Interface edits in a nanobody designed against a TetR-type protein

The starting design is a nanobody (VHH) that sits against a mostly helical surface of an HTH tetR-type domain-containing protein, chiefly through its CDR3 loop.

Target sequence: MRAGLTTERVVRAGAELADEVGFDRVTVSEVARRFDVKVASLYSHVKSSQDLKIRIALFALEELAERVADALAGRAGKDALAAYANAYRDYARQHPGRADAARTRLDHETALASAGVRHSEMTRAILRGYDLAEPEQTHAVRLLGGVFQGYVSLEMSGSFSHSAPDPEVSWARVLDALDALLRNWPTDPAR

Starting nanobody: QVQLVESGGGMVQPGGSLRLSCAASGFTISDYVMSWVRRAPGKGPEWVSYIEPGDGKTIYADSVKGRFTISRDNAKNTLYLQMNSLKPEDTALYYCARLGDYGAIRLHYWGQGTQVTVSS

Predicted complex (target, then binder):
């Protein structure tokens, strides 16, 4: 007899399935098939496939936060930038479906109850090295998120396969460039 | 830098009213989703209300609908929570929060909180 079905086990199975078939393809029916259980058994734990996807997103945010926290160890500025960026890249390469899930749009109440608070603390550790005022912090966060997601997405899709320079070297140069840009952030020309 | 400072908490009898304030500095509150969140003793955070940027659409948790009103004064850069018909269940530490965008990297801000105690 397998161990009993719990909400945690259902969500973990959904996360694993997301990594195998893509987050967009995760449904309660597919998780039930993976566990070799009736769909009805899963509905005692989740309300719908959408509810399951939200729970996978929350799980992935927590898992990534734990990975980043281990790497961060009280660092700030460039060291925190590198720690967060490297942990994100490693996570997304190992768990592409979970990385996609972690970017799920959460409603306001769900976001405030999520590991997003922990992620915010770590983002502030990065920003402490650069002393940006708003709205420049908001712009910088958008820049960092776009670069992390975009670079890793292109890397994983094989987009760098037509040239010899090692993407690992390019990644290091990207982090150096982001540090330099954040240190010399363009001044808002408008009053 | 970004700061959120709550005030207006205190002790009140059931059925009473309080108005909480959150003075924001370092950013324009009308540009972000602003929220009130509370944490009762021994419990996790419970979302209370939020107000959207721009036109200021307001949303409330079912437990406070009809009793609480969120508002903001953009000229003073201040968020408010008017709490009427208070119940012992409303006893909590109330936080003002600014929600950030969602994505690969996130940035939310929280105040220190102001205590509301409703007791007979």
């Amino acid at each position: 007899m397998r161990a009993g079905l719990t909400t945690e086990r259902v969500v973990r199975a959904g996360a694993e399935l997301a990594d195998e078939v893509g987050f967009d393809r995760v449904t309660v029916s597919e998780v039930a098939r993976r566990f070799d259980v009736k769909v009805a058994s899963l509905y005692s734990h989740v309300k719908s496939s959408q509810d399951l996807k939200i729970r996978i997103a929350l799980f992935a945010l927590e898992e990534l936060a734990e990975r980043v926290a281990d790497a961060l160890a009280g660092r700030a500025g460039k060291d925190a930038l590198a720690a967060y960026a490297n942990a994100y890249r490693d996570y997304a390469r190992q768990h592409p479906g979970r990385a996609d899930a972690a970017r799920t749009r959460l409603d306001h109440e769900t976001a405030l109850a999520s590991a997003g608070v922990r992620h915010s603390e770590m983002t502030r550790a990065i920003l402490r090295g650069y002393d940006l005022a708003e709205p420049e912090q908001t712009h910088a966060v958008r820049l960092l998120g776009g670069v992390f997601q975009g670079y890793v997405s292109l890397e994983m899709s094989g987009s760098f396969s037509h040239s010899a320079p090692d993407p690992e070297v390019s990644w290091a140069r990207v982090l150096d460039a982001l540090d330099a840009l954040l240190r010399n952030w363009p001044t808002d020309p408008a009053r | 830098q970004v700061q959120l400072v709550e005030s207006g908490g205190g002790m009140v009898q059931p059925g009473g009213s309080l108005r909480l304030s959150c003075a924001a500095s370092g950013f324009t509150i009308s540009d972000y989703v602003m929220s009130w969140v509370r944490r009762a003793p021994g419990k996790g955070p419970e979302w209370v209300s939020y107000i959207e940027p721009g036109d200021g659409k307001t949303i409330y948790a079912d437990s406070v609908k009809g009793r609480f009103t969120i508002s903001r004064d953009n000229a003073k850069n201040t968020l408010y929570l008017q709490m009427n018909s208070l119940k012992p269940e409303d006893t909590a530490l109330y936080y003002c929060a600014r929600l950030g965008d969602y994505g690969a990297i996130r940035l939310h801000y929280w105040g220190q909180g102001t205590q509301v105690t409703v007791s007979s």

Numbering is sequential along each chain and follows no antibody scheme. Binder Ala104 to Tyr109 lie along helices bearing target Tyr84, Thr123, Arg124 and Val141. Binder Arg98 and Asp101 form salt bridges with target Glu134 and Arg142, respectively, while the framework covers target Glu109, Leu112 and Val117. All structures are modeled, and every binding outcome is a prediction, not a measurement. Each mutant is made from, and compared with, the best design so far, called the template.

The mutant carrying G103L and I105V ranks far lower than the starting design. In the template, binder Gly103 grazes target Ala102 and Arg103, and binder Ile105 nestles among target Tyr84, Thr123, Val141 and Leu144. The mutant cannot be placed reliably, so crowding by leucine and underfilling by valine are only possibilities.

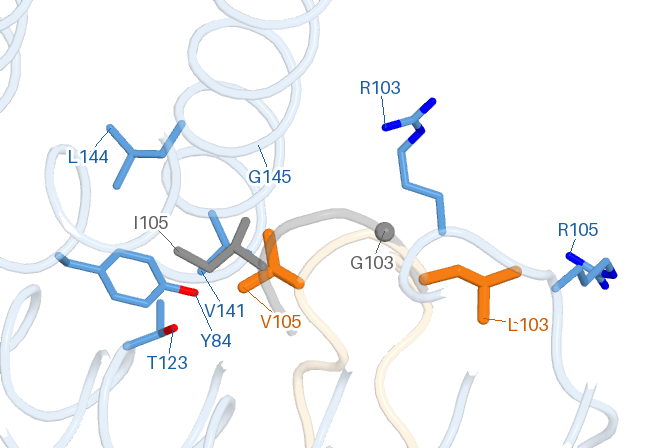
G103L and I105V near target Tyr84, Arg103 and Val141, with old side chains gray, new ones orange and target residues blue. Here and below, any dashes link polar atoms that lie close in one sampled model; the text goes by what most predictions agree on, which may be fewer bonds.

With Y50R and R98F, the nanobody is predicted to bind worse. The edits remove a ring resting on target His108 and the charge paired with target Glu134. Either loss could matter, but the new pose is uncertain.

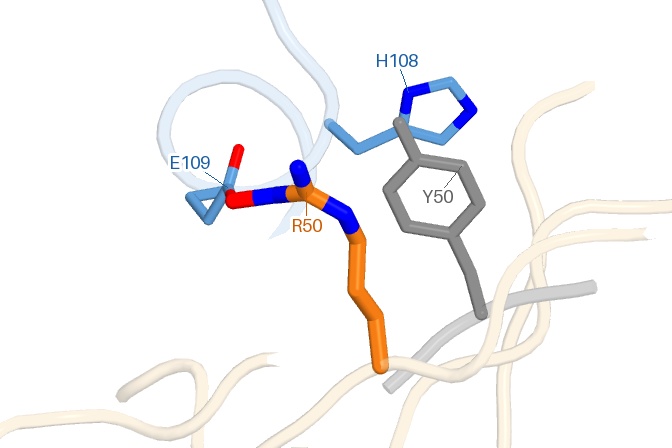
Y50R beside target His108 and Glu109.

E52R and Y109E are together expected to hurt. Binder Glu52 has no consistent partner, whereas binder Tyr109 leans on target Arg124 and hydrogen-bonds to target Gln137. Glutamate may replace that ring poorly, although no dependable pose shows this.

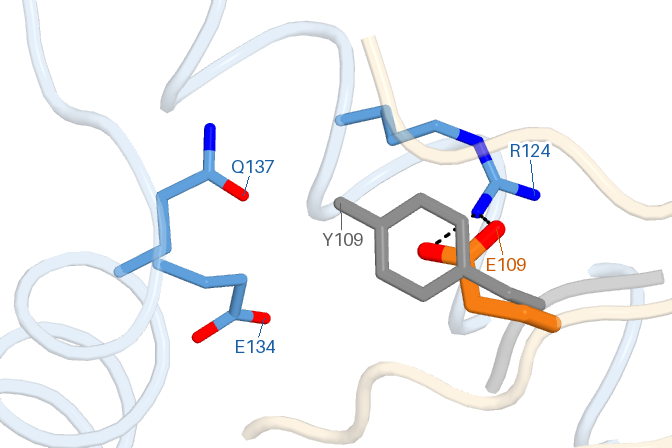
Y109E near target Arg124, Glu134 and Gln137.

Combining A104R with H108L gives a much lower rank. Binder Ala104 lies against target Tyr88 and Gly145, and binder His108 against target Gly116 and Ser120. The mutant's placement is unresolved; a long, charged arginine may fit badly in alanine's largely nonpolar surroundings.

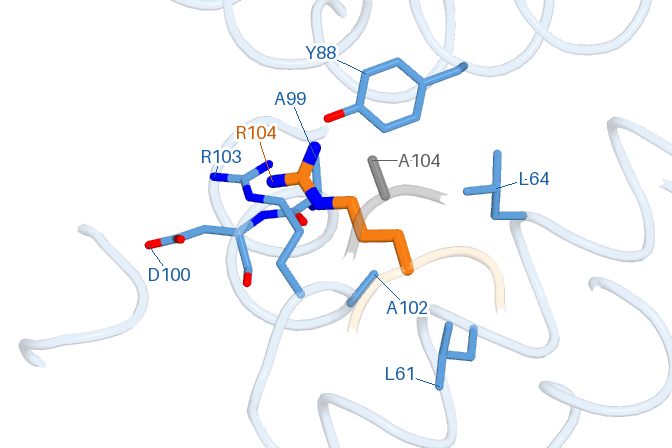
A104R laid onto the template's pose, near target Leu61, Leu64 and Tyr88.

In CDR1, G26R with Y32V is predicted to bind far worse. Binder Gly26 only brushes target Glu134, but binder Tyr32 hydrogen-bonds to target Glu134 and Thr138. A valine side chain cannot make those bonds, though without a trustworthy pose the cause stays open.

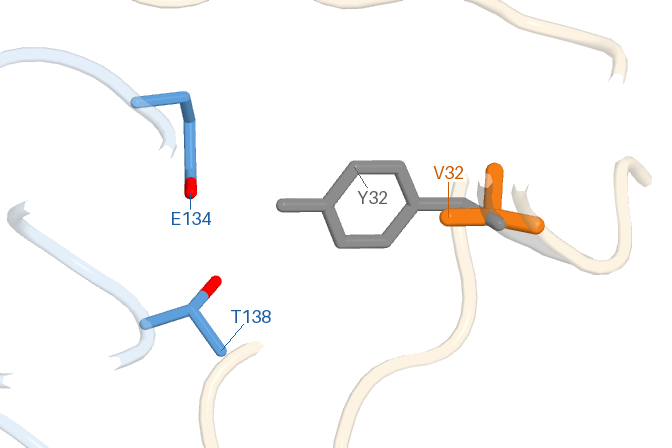
Y32V beside target Glu134 and Thr138.

A104F and R106Q leave the rank about unchanged. Binder Phe104 adds contact with target Leu64, Phe148 and Gln149. Binder Gln106 meets target His119 but gives up arginine's contact with target Leu61 and its hydrogen bond to the target Ala102 backbone. Gains and losses may cancel, and the starting design remains the template.

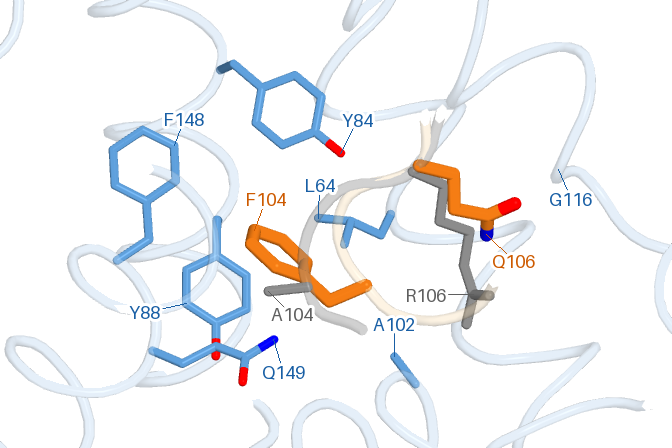
A104F and R106Q among target Leu64, Tyr88, Ala102 and Phe148.

The R106W and H108F mutant is predicted to bind far better. Binder Trp106 spreads across target Leu61, Leu106, Ala111, Gly116, His119 and Ser120, while binder Phe108 meets target Ala111 and Leu112. Their backbone hydrogen bonds to target Thr123, Ser120 and Arg124 persist, and binder Tyr102 gains a bond to the target Leu106 backbone. Burying nonpolar surface under the rings plausibly outweighs the loss of CDR1 contacts with target Glu134 and Thr138. This mutant becomes the template.

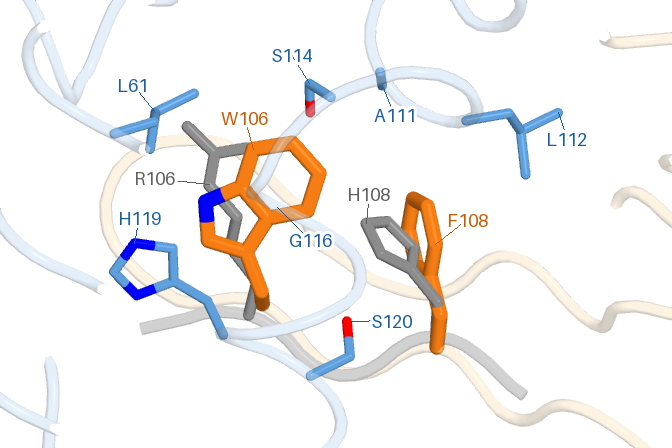
R106W and H108F among target Leu61, Ala111, Leu112 and His119.

A104F paired with F108A ranks far lower. Binder Phe104 reaches target Tyr88 and Phe148 from a position where alanine now makes little contact. Binder Ala108 keeps its backbone bonds but leaves target Ala111 and Leu112, and binder Tyr102 releases target Leu106. The added ring apparently cannot offset these losses.

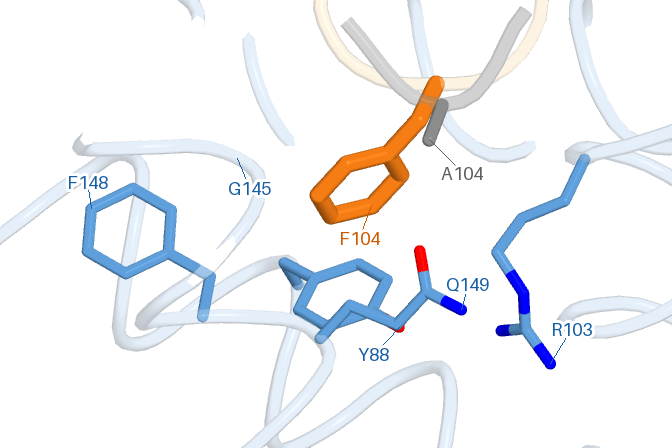
A104F near target Tyr88, Gly145 and Phe148.

S35Y with D101E is predicted to bind about as well as the template. Binder Tyr35 hydrogen-bonds to target His108, where serine only skimmed target Leu112, and the earlier CDR1 contacts return. Binder Glu101, despite keeping its charge, loses the salt bridge to target Arg142. The effects may balance, and neither edit is kept.

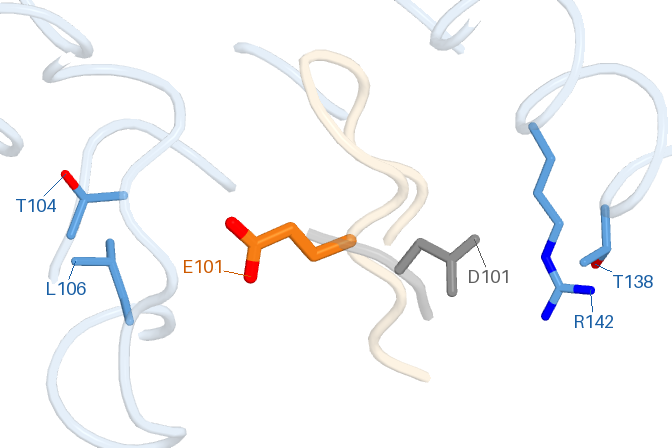
D101E near target Thr104, Leu106 and Arg142.

Y102Q and A104L are jointly expected to help. Binder Gln102 preserves the hydrogen bond to the target Leu106 backbone, trading contact with target Ala111 for Arg105. Binder Leu104 settles against target Tyr88, Arg103, Gly145 and Gln149, and its backbone bonds to target Tyr84. Leucine seems to fill space that alanine leaves empty. Both edits enter the template.

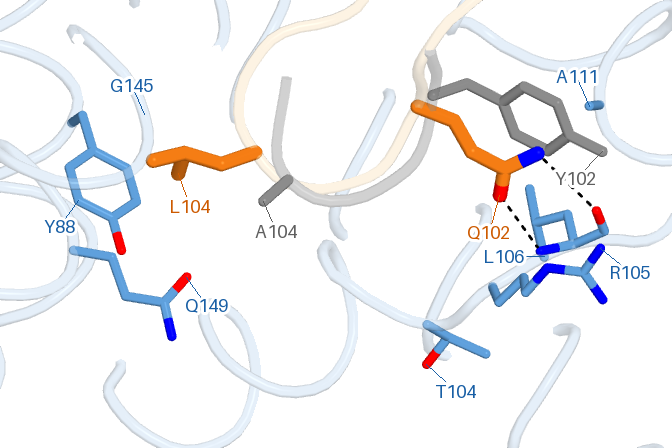
Y102Q and A104L among target Tyr88, Arg105, Leu106 and Gln149.

L99S and I105G send the rank far lower. Binder Ser99 loses nearly all of leucine's contact with target His108 and Leu112. Binder Gly105 bonds to target Tyr84 through its backbone but vacates the site lined by target Val141, Leu144 and Phe148. Lost hydrophobic burial is a likely cause, perhaps alongside a more flexible loop.

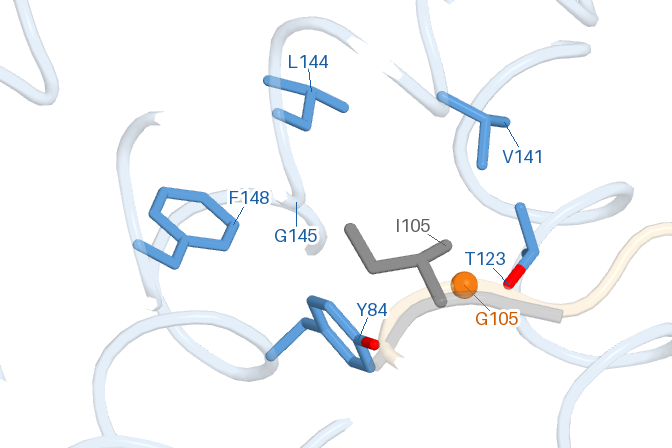
I105G near target Tyr84, Val141, Leu144 and Phe148.

With W106Q and F108A, predicted binding is much worse. Of tryptophan's broad footprint, binder Gln106 retains only target Leu106, and the backbone bond to target Thr123 disappears. Binder Ala108 parts from target Ala111, Leu112 and Arg124. Neighboring binder Leu104 and Ile105 also lose contacts, suggesting that the rings help seat the loop.

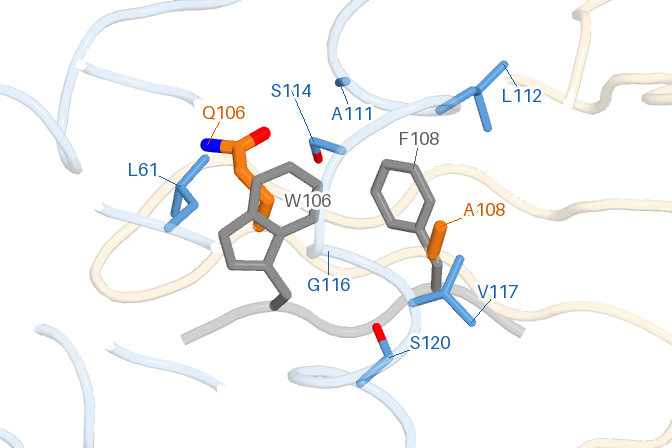
W106Q and F108A among target Leu61, Ala111, Leu112 and Ser120.

Q102Y together with W106F is expected to hurt greatly. Binder Tyr102 still bonds to the target Leu106 backbone and exchanges target Arg105 for Ala111. Binder Phe106 keeps most of tryptophan's partners but no longer reaches target Leu106 or Ala111. The smaller ring may matter, yet these modest changes do not fully explain so large a drop.

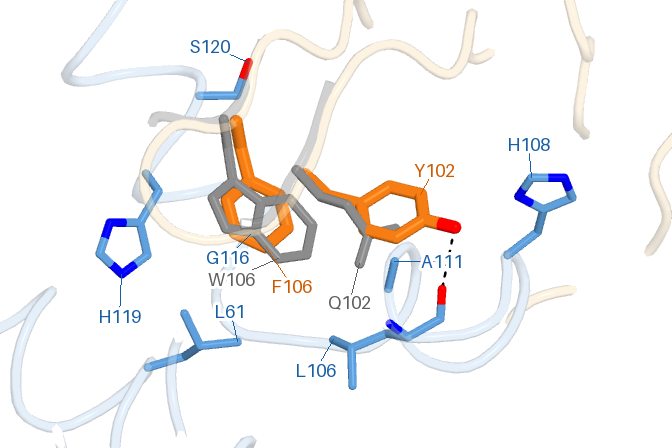
Q102Y and W106F near target Leu61, Leu106 and Ala111.

The I105L and L107W mutant ranks higher. Binder Leu107 rests only on target Thr123, whereas tryptophan extends to target Arg124, Leu127, Gln137 and Val141 and hydrogen-bonds to target Glu134 and Thr138. A broad ring with a polar NH seems suited to this mixed surface. Binder Leu105 stays against target Tyr84, Leu144, Gly145 and Phe148 but leaves target Thr123 and Val141. Target Glu134 loses its salt bridge with binder Arg98 and gains a hydrogen bond from binder Tyr109. Both edits are carried forward.

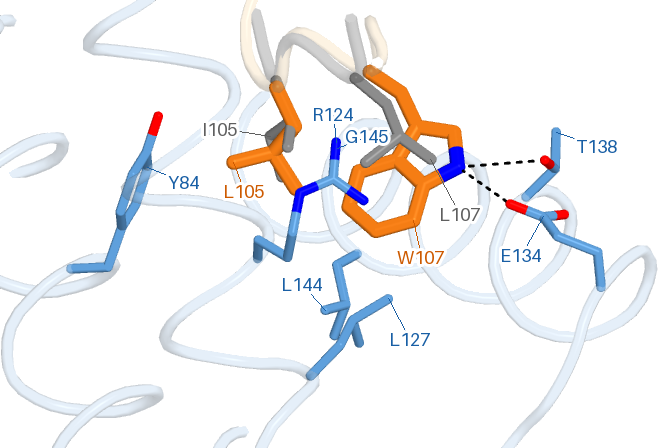
I105L and L107W among target Tyr84, Leu127, Glu134 and Thr138.

S35Y combined with Y109K is predicted to bind far worse. Binder Tyr35 keeps serine's contact with target Leu112 and adds a hydrogen bond to target His108. Binder Lys109 forfeits tyrosine's bonds to target Glu134 and Gln137 and puts a positive charge beside target Arg124. Since S35Y appears earlier in a neutral pair, lysine is the likelier cause, though neither edit is tested alone.

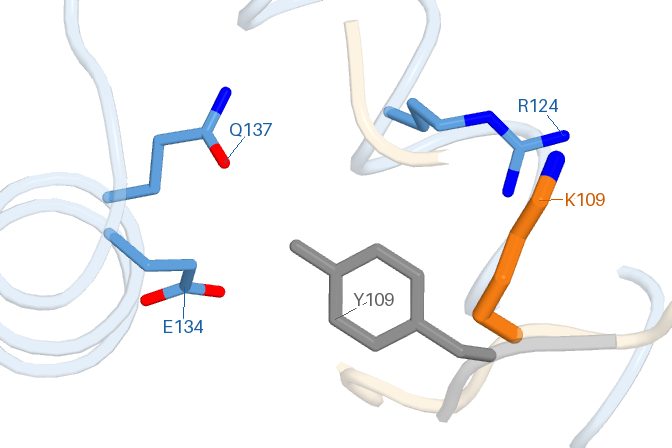
Y109K beside target Arg124, Glu134 and Gln137.

The best design overall carries Y102Q, A104L, I105L, R106W, L107W and H108F. It ranks far higher than the start, and its interface is modeled with confidence.

Final nanobody: QVQLVESGGGMVQPGGSLRLSCAASGFTISDYVMSWVRRAPGKGPEWVSYIEPGDGKTIYADSVKGRFTISRDNAKNTLYLQMNSLKPEDTALYYCARLGDQGLLWWFYWGQGTQVTVSS

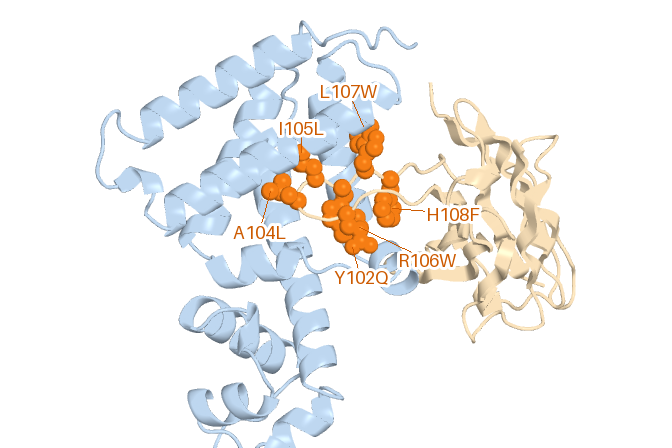
The final complex, with the target pale blue, the binder pale orange and side chains that differ from the start as orange spheres.

Against this target, the predictions favor a hydrophobic, aromatic CDR3, although paired edits leave individual contributions uncertain. Leucines at binder positions 104 and 105 occupy the region around target Tyr84 and Phe148, and tryptophans at binder 106 and 107 cover broad surfaces around target Thr123. Phenylalanine is favored at binder 108, whose backbone bonds to target Ser120 and Arg124. Binder Asp101, Gln102 and Tyr109 supply polar contacts, while binder Val37, Trp47, Tyr50 and Leu99 cover the helix carrying target His108 and Leu112. The predictions disfavor mutants that shrink binder positions 99, 105, 106 or 108, put arginine at 104, or replace Tyr109 with either charge, as well as the pairs that remove binder Tyr32, or Tyr50 and Arg98.